Designing an antibody Fv against a Caudoviricetes LAGLIDADG homing endonuclease domain-containing protein

Target sequence: MERVIKTVSFFLKCQGAKDFSINQRNNILYVSCSDKKDAIRELYDFIRFDYNPYHKNVLIPTLKNDFLLSIEVKQ

Starting Fv: VH: EVQLQQSGPELVKPGASVKISCKASGYTFTNSKINWVKQSPEKSLEWIGEMLPMIDGVTYNQNFKAKATLTVDQSSSTAYMQLKSLTSEDSAVYYCARISIGYSRRRRYSMDVWGTGTTVTVSS VL: DIQMTQSPASLSASVGATVTITCRTSENIDGYLAWYQQRQGKSPQLLVYAASNLQDGVPSRFSGSGSGTQYSLKINSLQSEDVARYYCQHASSITITFGGGTQLEIK

Folding the sequences together gives this model.
Amino acid sequence: MERVIKTVSFFLKCQGAKDFSINQRNNILYVSCSDKKDAIRELYDFIRFDYNPYHKNVLIPTLKNDFLLSIEVKQ
Amino acid sequence: EVQLQQSGPELVKPGASVKISCKASGYTFTNSKINWVKQSPEKSLEWIGEMLPMIDGVTYNQNFKAKATLTVDQSSSTAYMQLKSLTSEDSAVYYCARISIGYSRRRRYSMDVWGTGTTVTVSS
Amino acid sequence: DIQMTQSPASLSASVGATVTITCRTSENIDGYLAWYQQRQGKSPQLLVYAASNLQDGVPSRFSGSGSGTQYSLKINSLQSEDVARYYCQHASSITITFGGGTQLEIK
Repeated sequence: MERVIKTVSFFLKCQGAKDFSINQRNNILYVSCSDKKDAIRELYDFIRFDYNPYHKNVLIPTLKNDFLLSIEVKQ
Repeated sequence: EVQLQQSGPELVKPGASVKISCKASGYTFTNSKINWVKQSPEKSLEWIGEMLPMIDGVTYNQNFKAKATLTVDQSSSTAYMQLKSLTSEDSAVYYCARISIGYSRRRRYSMDVWGTGTTVTVSS
Repeated sequence: DIQMTQSPASLSASVGATVTITCRTSENIDGYLAWYQQRQGKSPQLLVYAASNLQDGVPSRFSGSGSGTQYSLKINSLQSEDVARYYCQHASSITITFGGGTQLEIK
């Protein structure tokens, strides 16, 4: 879990986001960001197409809206 | 403006190792995957492997797992490929190439910027 | 393991002709196929991505098409500067494969 949080935070910073939050509830991360256009959608695509292939599809991202993503970490 | 500048040509003896550099400029290095491709003297292209700098992730073509090692230095925006136990069959031009992880899923499967190429010649 | 069969291996045509290069795959690749041009002594350059999308800066006389297991690169109004070697390329999530290449010459 902590590695996923670090990766998400680093990704958002690389996109230029300055004000974002990552909240964990059980095995699910809730990631919100409204200060950088498209950051959440780009994170959603990054997880699906770039991160998961290296990690056996361990993350299940769900795009809630343009500013909110949930990431379930599979066992 | 986006460029991948590779290190210069290498002339080496059989059994030696070589380390090829690929310096990225003009874009955010961590928003890409760096691929390495071998071009034989017969002009065939073979994919060697892929490095995702954001997570220090590497995937290899099975045929190159024992031959190549891919690394990256994020602070200098430079990718490296080391080739070991060189034989004459390793004589080739080696390219690095970028796959962007930015805007479009469709662009995530094509190499839109190629490096300058590094010729490796293994001679007895 | 996906096999990529590119044809023809070599092609000779006159300036102004229309030429077609074909790439067949051993299984459905859902249009994730790219085309590259490599001029003598230069690095490859992307022409077409995702089967039919023209890369920025590529002349409109180049076009890509196809789906499933068969894909084509077409060059209309062939010009002398189009003398090059052409490659198709498929990528899955972790595997990248190139076609054998096609050498294009002007006759």

The site was a helical face of the target, with an aromatic patch (Phe10, Phe11, Phe46) near acidic Asp45 and Asp50, and further rings at Phe49, Tyr51 and Tyr54. The starting Fv engaged it mostly through VH. Binder residues are labelled VH or VL, all others are the target's, and numbering is sequential along each chain. All structures and binding outcomes here were computed by a model, not measured.

1. VH L52M/R108F. VH Leu52 lay against Asp50 and Tyr54, while VH Arg108 touched Asp45 and Phe49 and formed a salt bridge to Asp50. Predicted binding was reduced relative to the starting Fv, and the mutant could not be placed reliably. Phenylalanine cannot pair with a carboxylate, so the missing charge is a plausible cause.

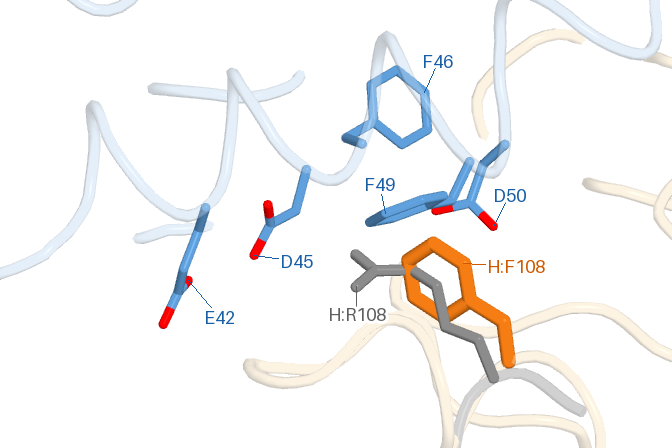
VH R108F overlaid on the earlier pose near Asp45, Phe49 and Asp50, with old side chains gray, new ones orange and target residues blue. Here and below, any dashes link polar atoms that lie close in one sampled model; a bond that most other predictions lack is treated as absent in the text.

2. VH E50F/L52R. VH Glu50 hydrogen-bonded to Tyr54, the ring that VH Leu52 also touched. The pair was predicted to impair binding, leaving no dependable model of the complex. Removing a hydrogen-bond acceptor and crowding the ring with larger neighbours could both have contributed.

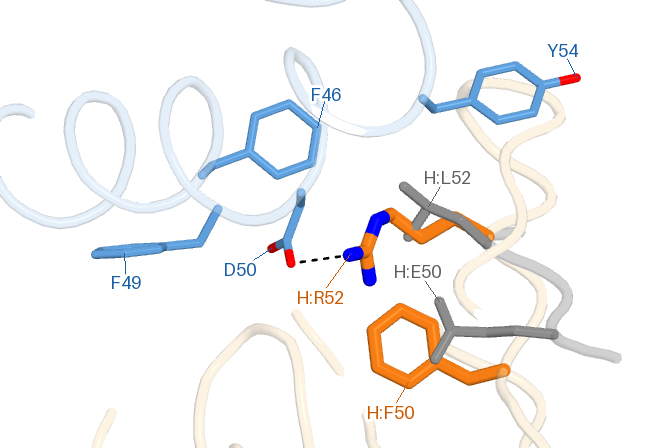
VH E50F/L52R with Phe46, Asp50 and Tyr54.

3. VH G57L/R105P. VH Gly57 grazed Tyr54, and VH Arg105 rested on Phe49. Predicted binding was reduced, with the pose uncertain. Replacing glycine and introducing proline both restrict the backbone, so either loop may have been distorted.

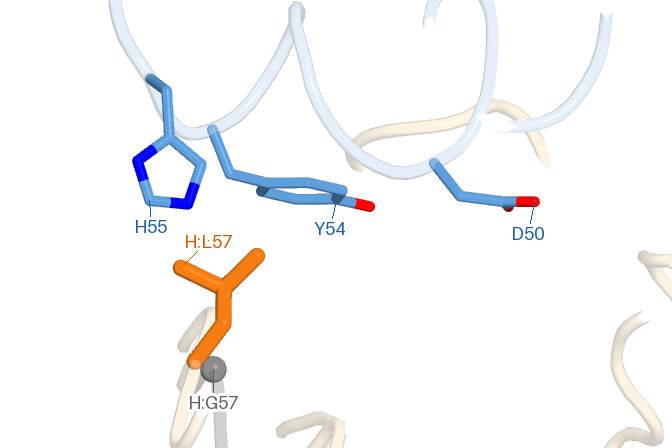
VH G57L near Asp50, Tyr54 and His55.

4. VH R108F with VL S93V. This mutant replaced the arginine paired with Asp50 and the serine lying against Pro53. The model predicted impaired binding and gave no trustworthy pose. Sharing R108F with mutant 1 strengthened the case for the arginine without isolating its effect.

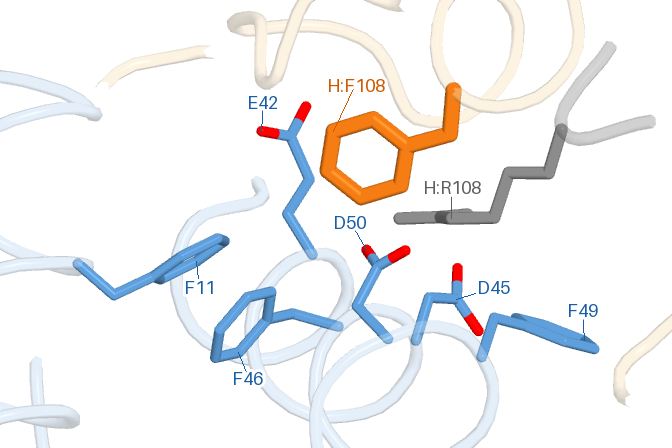
VH R108F among Asp45, Phe46, Phe49 and Asp50.

5. VH M54I with VL S93I. VH Met54 nestled among Phe10, Phe11 and Phe46, and VL Ser93 met Pro53. Predicted binding was reduced, and the docking was unresolved. Flexible methionine may fit between these rings better than shorter, branched isoleucine, though the VL replacement could also be responsible.

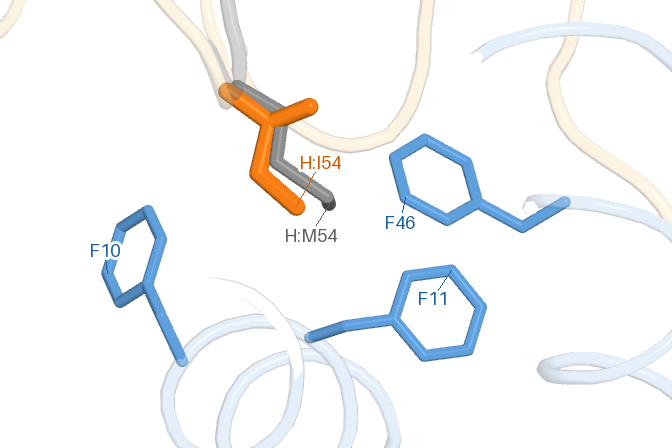
VH M54I with Phe10, Phe11 and Phe46.

6. VH K33R/I101A. VH Lys33 made a salt bridge to Asp50, and VH Ile101 leaned on Phe46 and Asp50. These replacements were predicted to impair binding, and no convincing pose emerged. Arginine kept the charge but changed its geometry, while alanine probably left a gap beside Phe46.

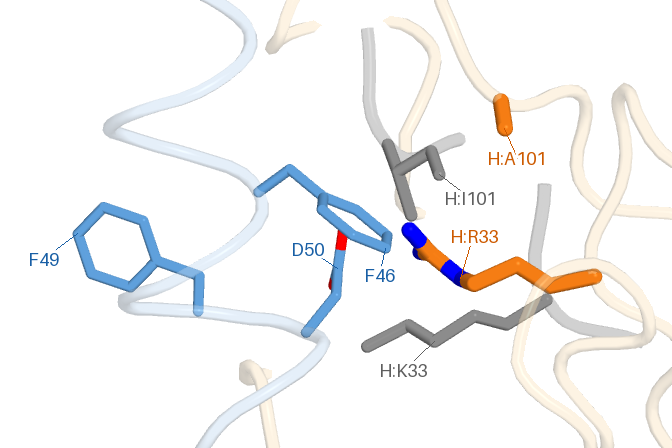
VH K33R/I101A with Phe46, Phe49 and Asp50.

7. VH I55V/S104G. VH Ile55 touched Tyr51 and Tyr54, whereas VH Ser104 had no consistent partner. Predicted binding was improved, and this mutant became the current lead. VH Val55 sat against Thr7 and Tyr51, and VH Gly104 brushed Glu42. Elsewhere, VH Thr59 reached Tyr54 and VH Arg105 formed a salt bridge to Asp45, while VH Leu52 left Asp50 and VL Ser93 eased off Pro53. A smaller hydrophobe and a more flexible loop may together have let the Fv settle differently.

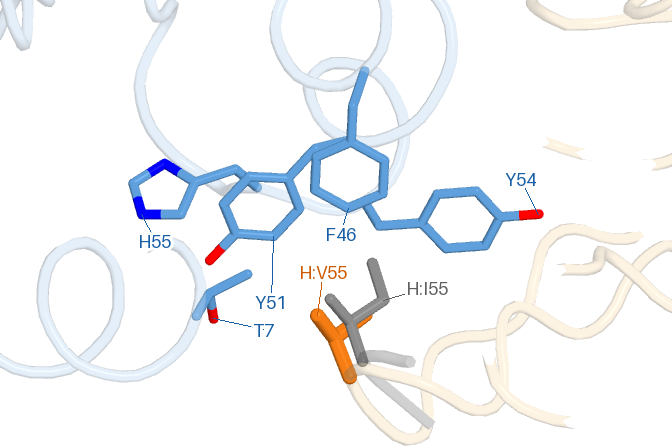
VH I55V with Thr7, Tyr51 and Tyr54.

8. VH N31L/T59R. VH Asn31 only skimmed Cys14 and Gln15, and VH Thr59 lay against Tyr54. The pair was predicted to improve binding and was carried into the current lead. VH Leu31 packed against Cys14, VH Arg59 stayed on Tyr54, and VH Glu50 added packing against that ring. Leucine likely suited the nonpolar cysteine, and arginine's long side chain can cover an aromatic face.

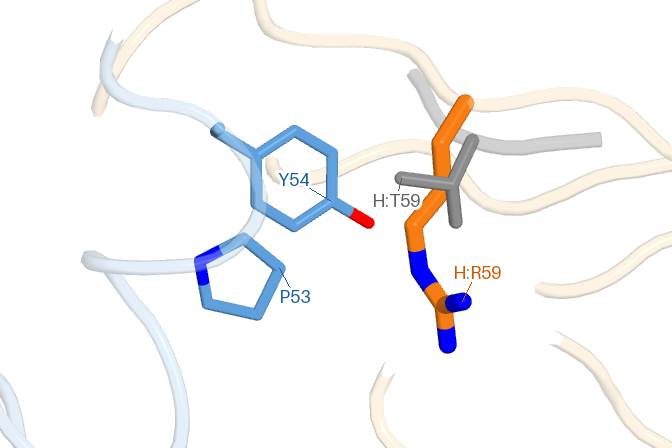
VH T59R beside Pro53 and Tyr54.

9. VH V55S with VL S93K. VH Val55 contacted Thr7 and Tyr51, and VL Ser93 now just grazed Pro53. Against the current lead, predicted binding was reduced. Both new residues kept the same partners, while VH Leu52 gained Tyr51 and VH Met54 gained Cys14. The contacts do not explain the decline, although serine offers less nonpolar surface than valine.

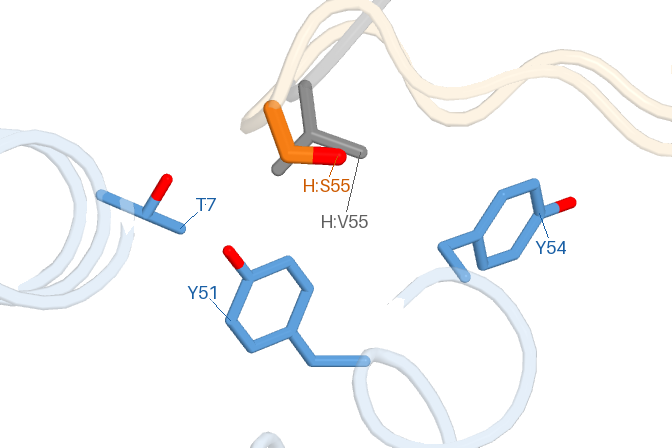
VH V55S with Thr7, Tyr51 and Tyr54.

10. VH L31N/V58Y. VH Leu31 sat on Cys14, and VH Val58 was at the fringe of Tyr54. The prediction was for impaired binding. The restored asparagine had no stable contact, and VH Tyr58 remained peripheral. New packing of VH Val55 on Tyr54 and VL Ser93 on Pro53 apparently did not compensate, supporting a role for the leucine.

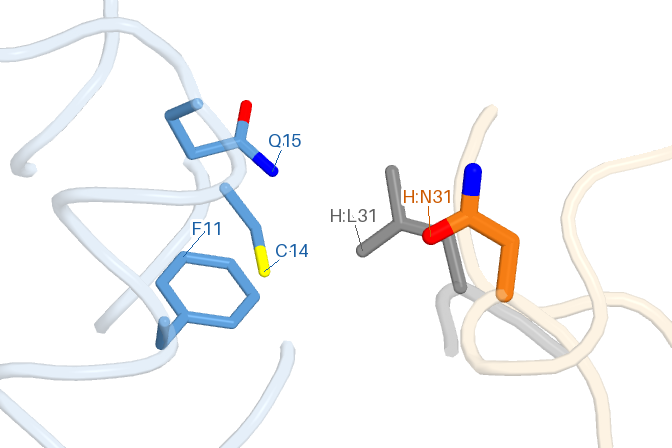
VH L31N near Phe11, Cys14 and Gln15.

11. VH V55T/G104E. VH Val55 rested on Thr7 and Tyr51, and VH Gly104 lightly touched Asp45 in the current lead. Predicted binding was sharply reduced. VH Thr55 kept Tyr51 but traded Thr7 for His55, hydrogen-bonding to that residue and, through a backbone interaction, to Arg3. VH Glu104 found no lasting partner, VH Arg108 lost Asp45, and VH Lys33 picked up Tyr54. Glutamate may have been repelled by the acidic patch while threonine drew its loop toward polar partners.

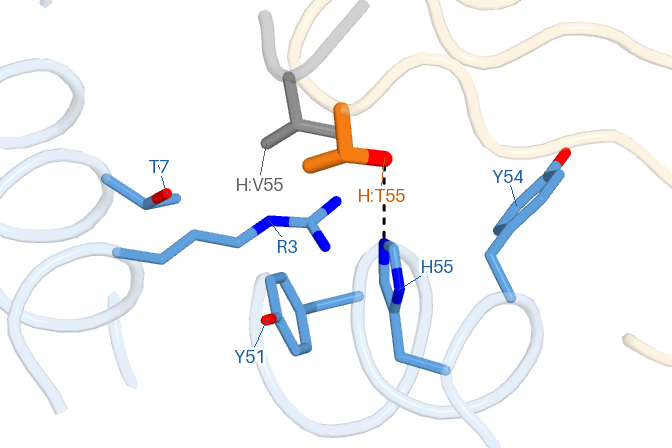
VH V55T with Arg3, Thr7, Tyr51 and His55.

12. VH L31S/E50I. VH Leu31 contacted Cys14, and VH Glu50 both packed against and hydrogen-bonded to Tyr54. This mutant was predicted to impair binding severely. VH Ser31 hardly reached Cys14, and VH Ile50 kept the packing without the hydrogen bond. VH Val55 engaged His55 and VH Leu52 regained Asp50, but VH Arg105 lost Phe49 and VH Arg108 lost Asp50, including the salt bridge. Weakening both anchors may have shifted the whole Fv.

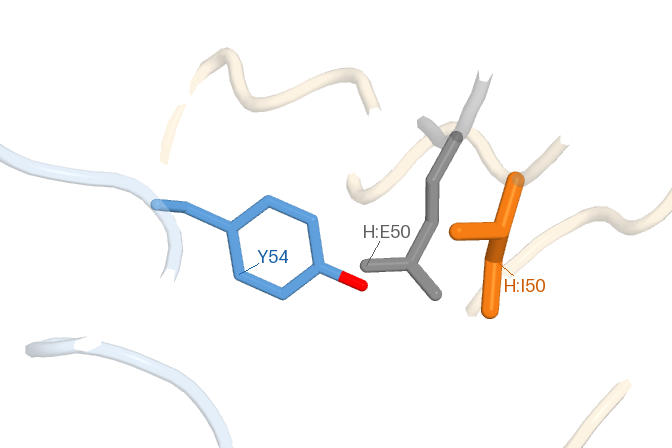
VH E50I beside Tyr54.

13. VH G57I/R59Y. VH Gly57 bordered Tyr54, and VH Arg59 lay across it. Predicted binding was greatly reduced, with no reliable pose to inspect. As in mutant 3, there may have been no room for a large side chain at VH 57, and tyrosine may also have substituted poorly for flexible arginine.

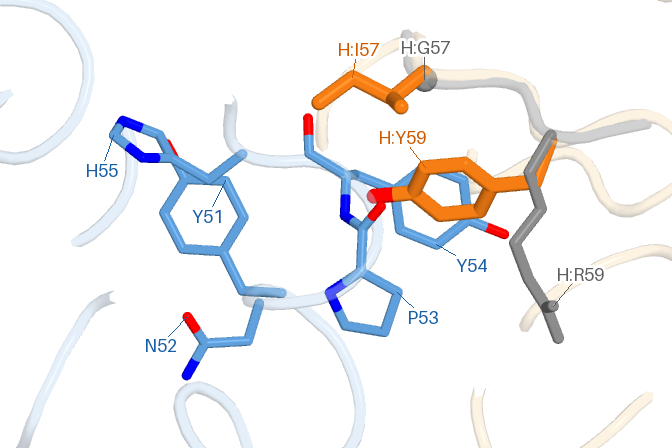
VH G57I/R59Y overlaid on the earlier pose near Pro53, Tyr54 and His55.

14. VH G57W/V58W. VH Gly57 and VH Val58 each made only glancing contact with Tyr54. The model predicted strongly impaired binding and could not settle on a pose. Adjacent tryptophans probably overcrowded the loop or disrupted a backbone shape that needed glycine.

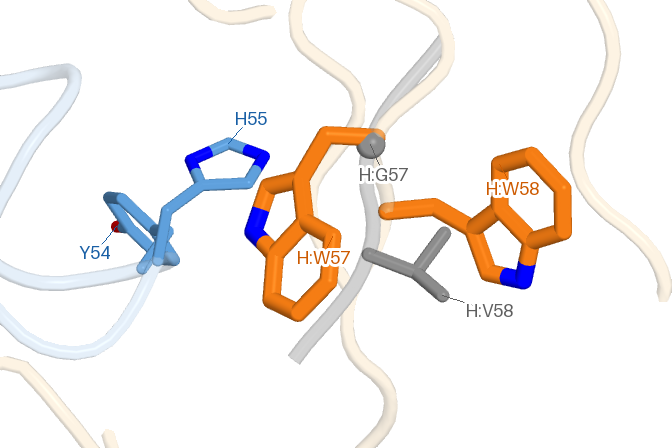
VH G57W/V58W with Tyr54 and His55.

15. VH T30A/R106I. VH Thr30 touched Phe10, and VH Arg106 had no persistent target contact. Predicted binding was improved, making this the current lead. VH Ala30 stayed on Phe10 and VH Ile106 remained unengaged, while VH Leu31 gained Phe11 and VH Met54 gained Thr7. The smaller alanine may have let its neighbours approach the helix more closely; the contacts suggest no role for the isoleucine.

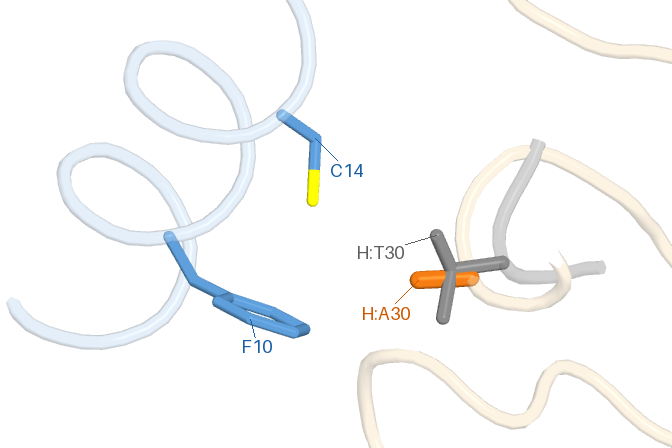
VH T30A near Phe10 and Cys14.

16. VH K33Q/I101T. VH Lys33 was paired with Asp50, and VH Ile101 lay against Phe46 and Asp50. Predicted binding was reduced. VH Gln33 touched and hydrogen-bonded to Asp50 but could not form a salt bridge, and VH Thr101 had no regular contact. As in mutant 6, shrinking the isoleucine probably cost packing, though the effect of replacing lysine could not be separated from it.

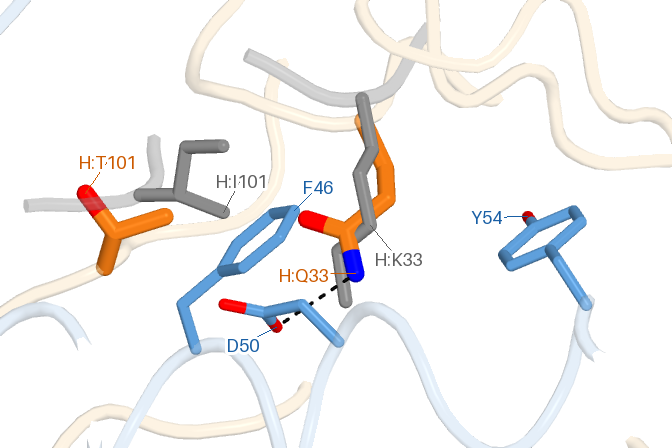
VH K33Q/I101T with Phe46, Asp50 and Tyr54.

The best design overall was mutant 15, carrying VH T30A/N31L/I55V/T59R/S104G/R106I with VL unaltered. Its predicted binding was greatly improved over the start, and the interface was modelled with moderate confidence.

Final Fv: VH: EVQLQQSGPELVKPGASVKISCKASGYTFALSKINWVKQSPEKSLEWIGEMLPMVDGVRYNQNFKAKATLTVDQSSSTAYMQLKSLTSEDSAVYYCARISIGYGRIRRYSMDVWGTGTTVTVSS VL: DIQMTQSPASLSASVGATVTITCRTSENIDGYLAWYQQRQGKSPQLLVYAASNLQDGVPSRFSGSGSGTQYSLKINSLQSEDVARYYCQHASSITITFGGGTQLEIK

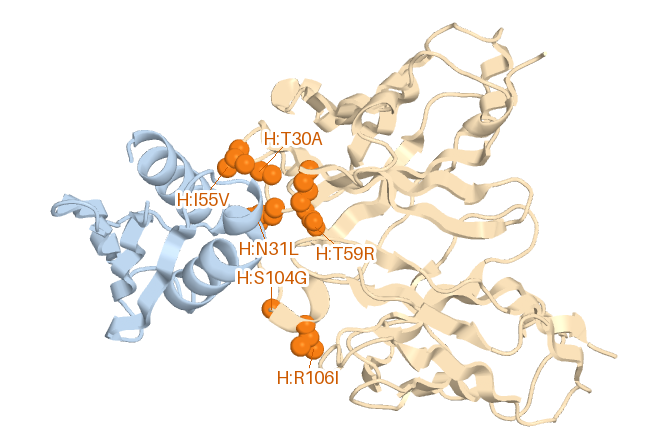
The final complex, with the target pale blue, the binder pale orange and side chains differing from the start as orange spheres.

Because replacements came in pairs, preferences at single positions are inferences. The predictions favored nonpolar coverage of the aromatic patch and its rim: small VH Ala30 on Phe10, VH Leu31 on Phe11 and Cys14, flexible VH Met54 among the phenylalanines, VH Ile101 on Phe46, and compact VH Val55 on Thr7 and Tyr51. They favored positive charge at Asp50, from VH Lys33 and VH Arg108, with VH Arg105 resting on Phe49. Tyr54 was best served by packing from VH Leu52 together with packing and hydrogen bonds from VH Glu50 and VH Arg59.

On these predictions, the things to avoid are bulk in place of VH Gly57, polar residues at VH 31 or 55, hydrophobes at VH 50, smaller side chains at VH 101, an acid at VH 104, and loss of either charge paired with Asp50.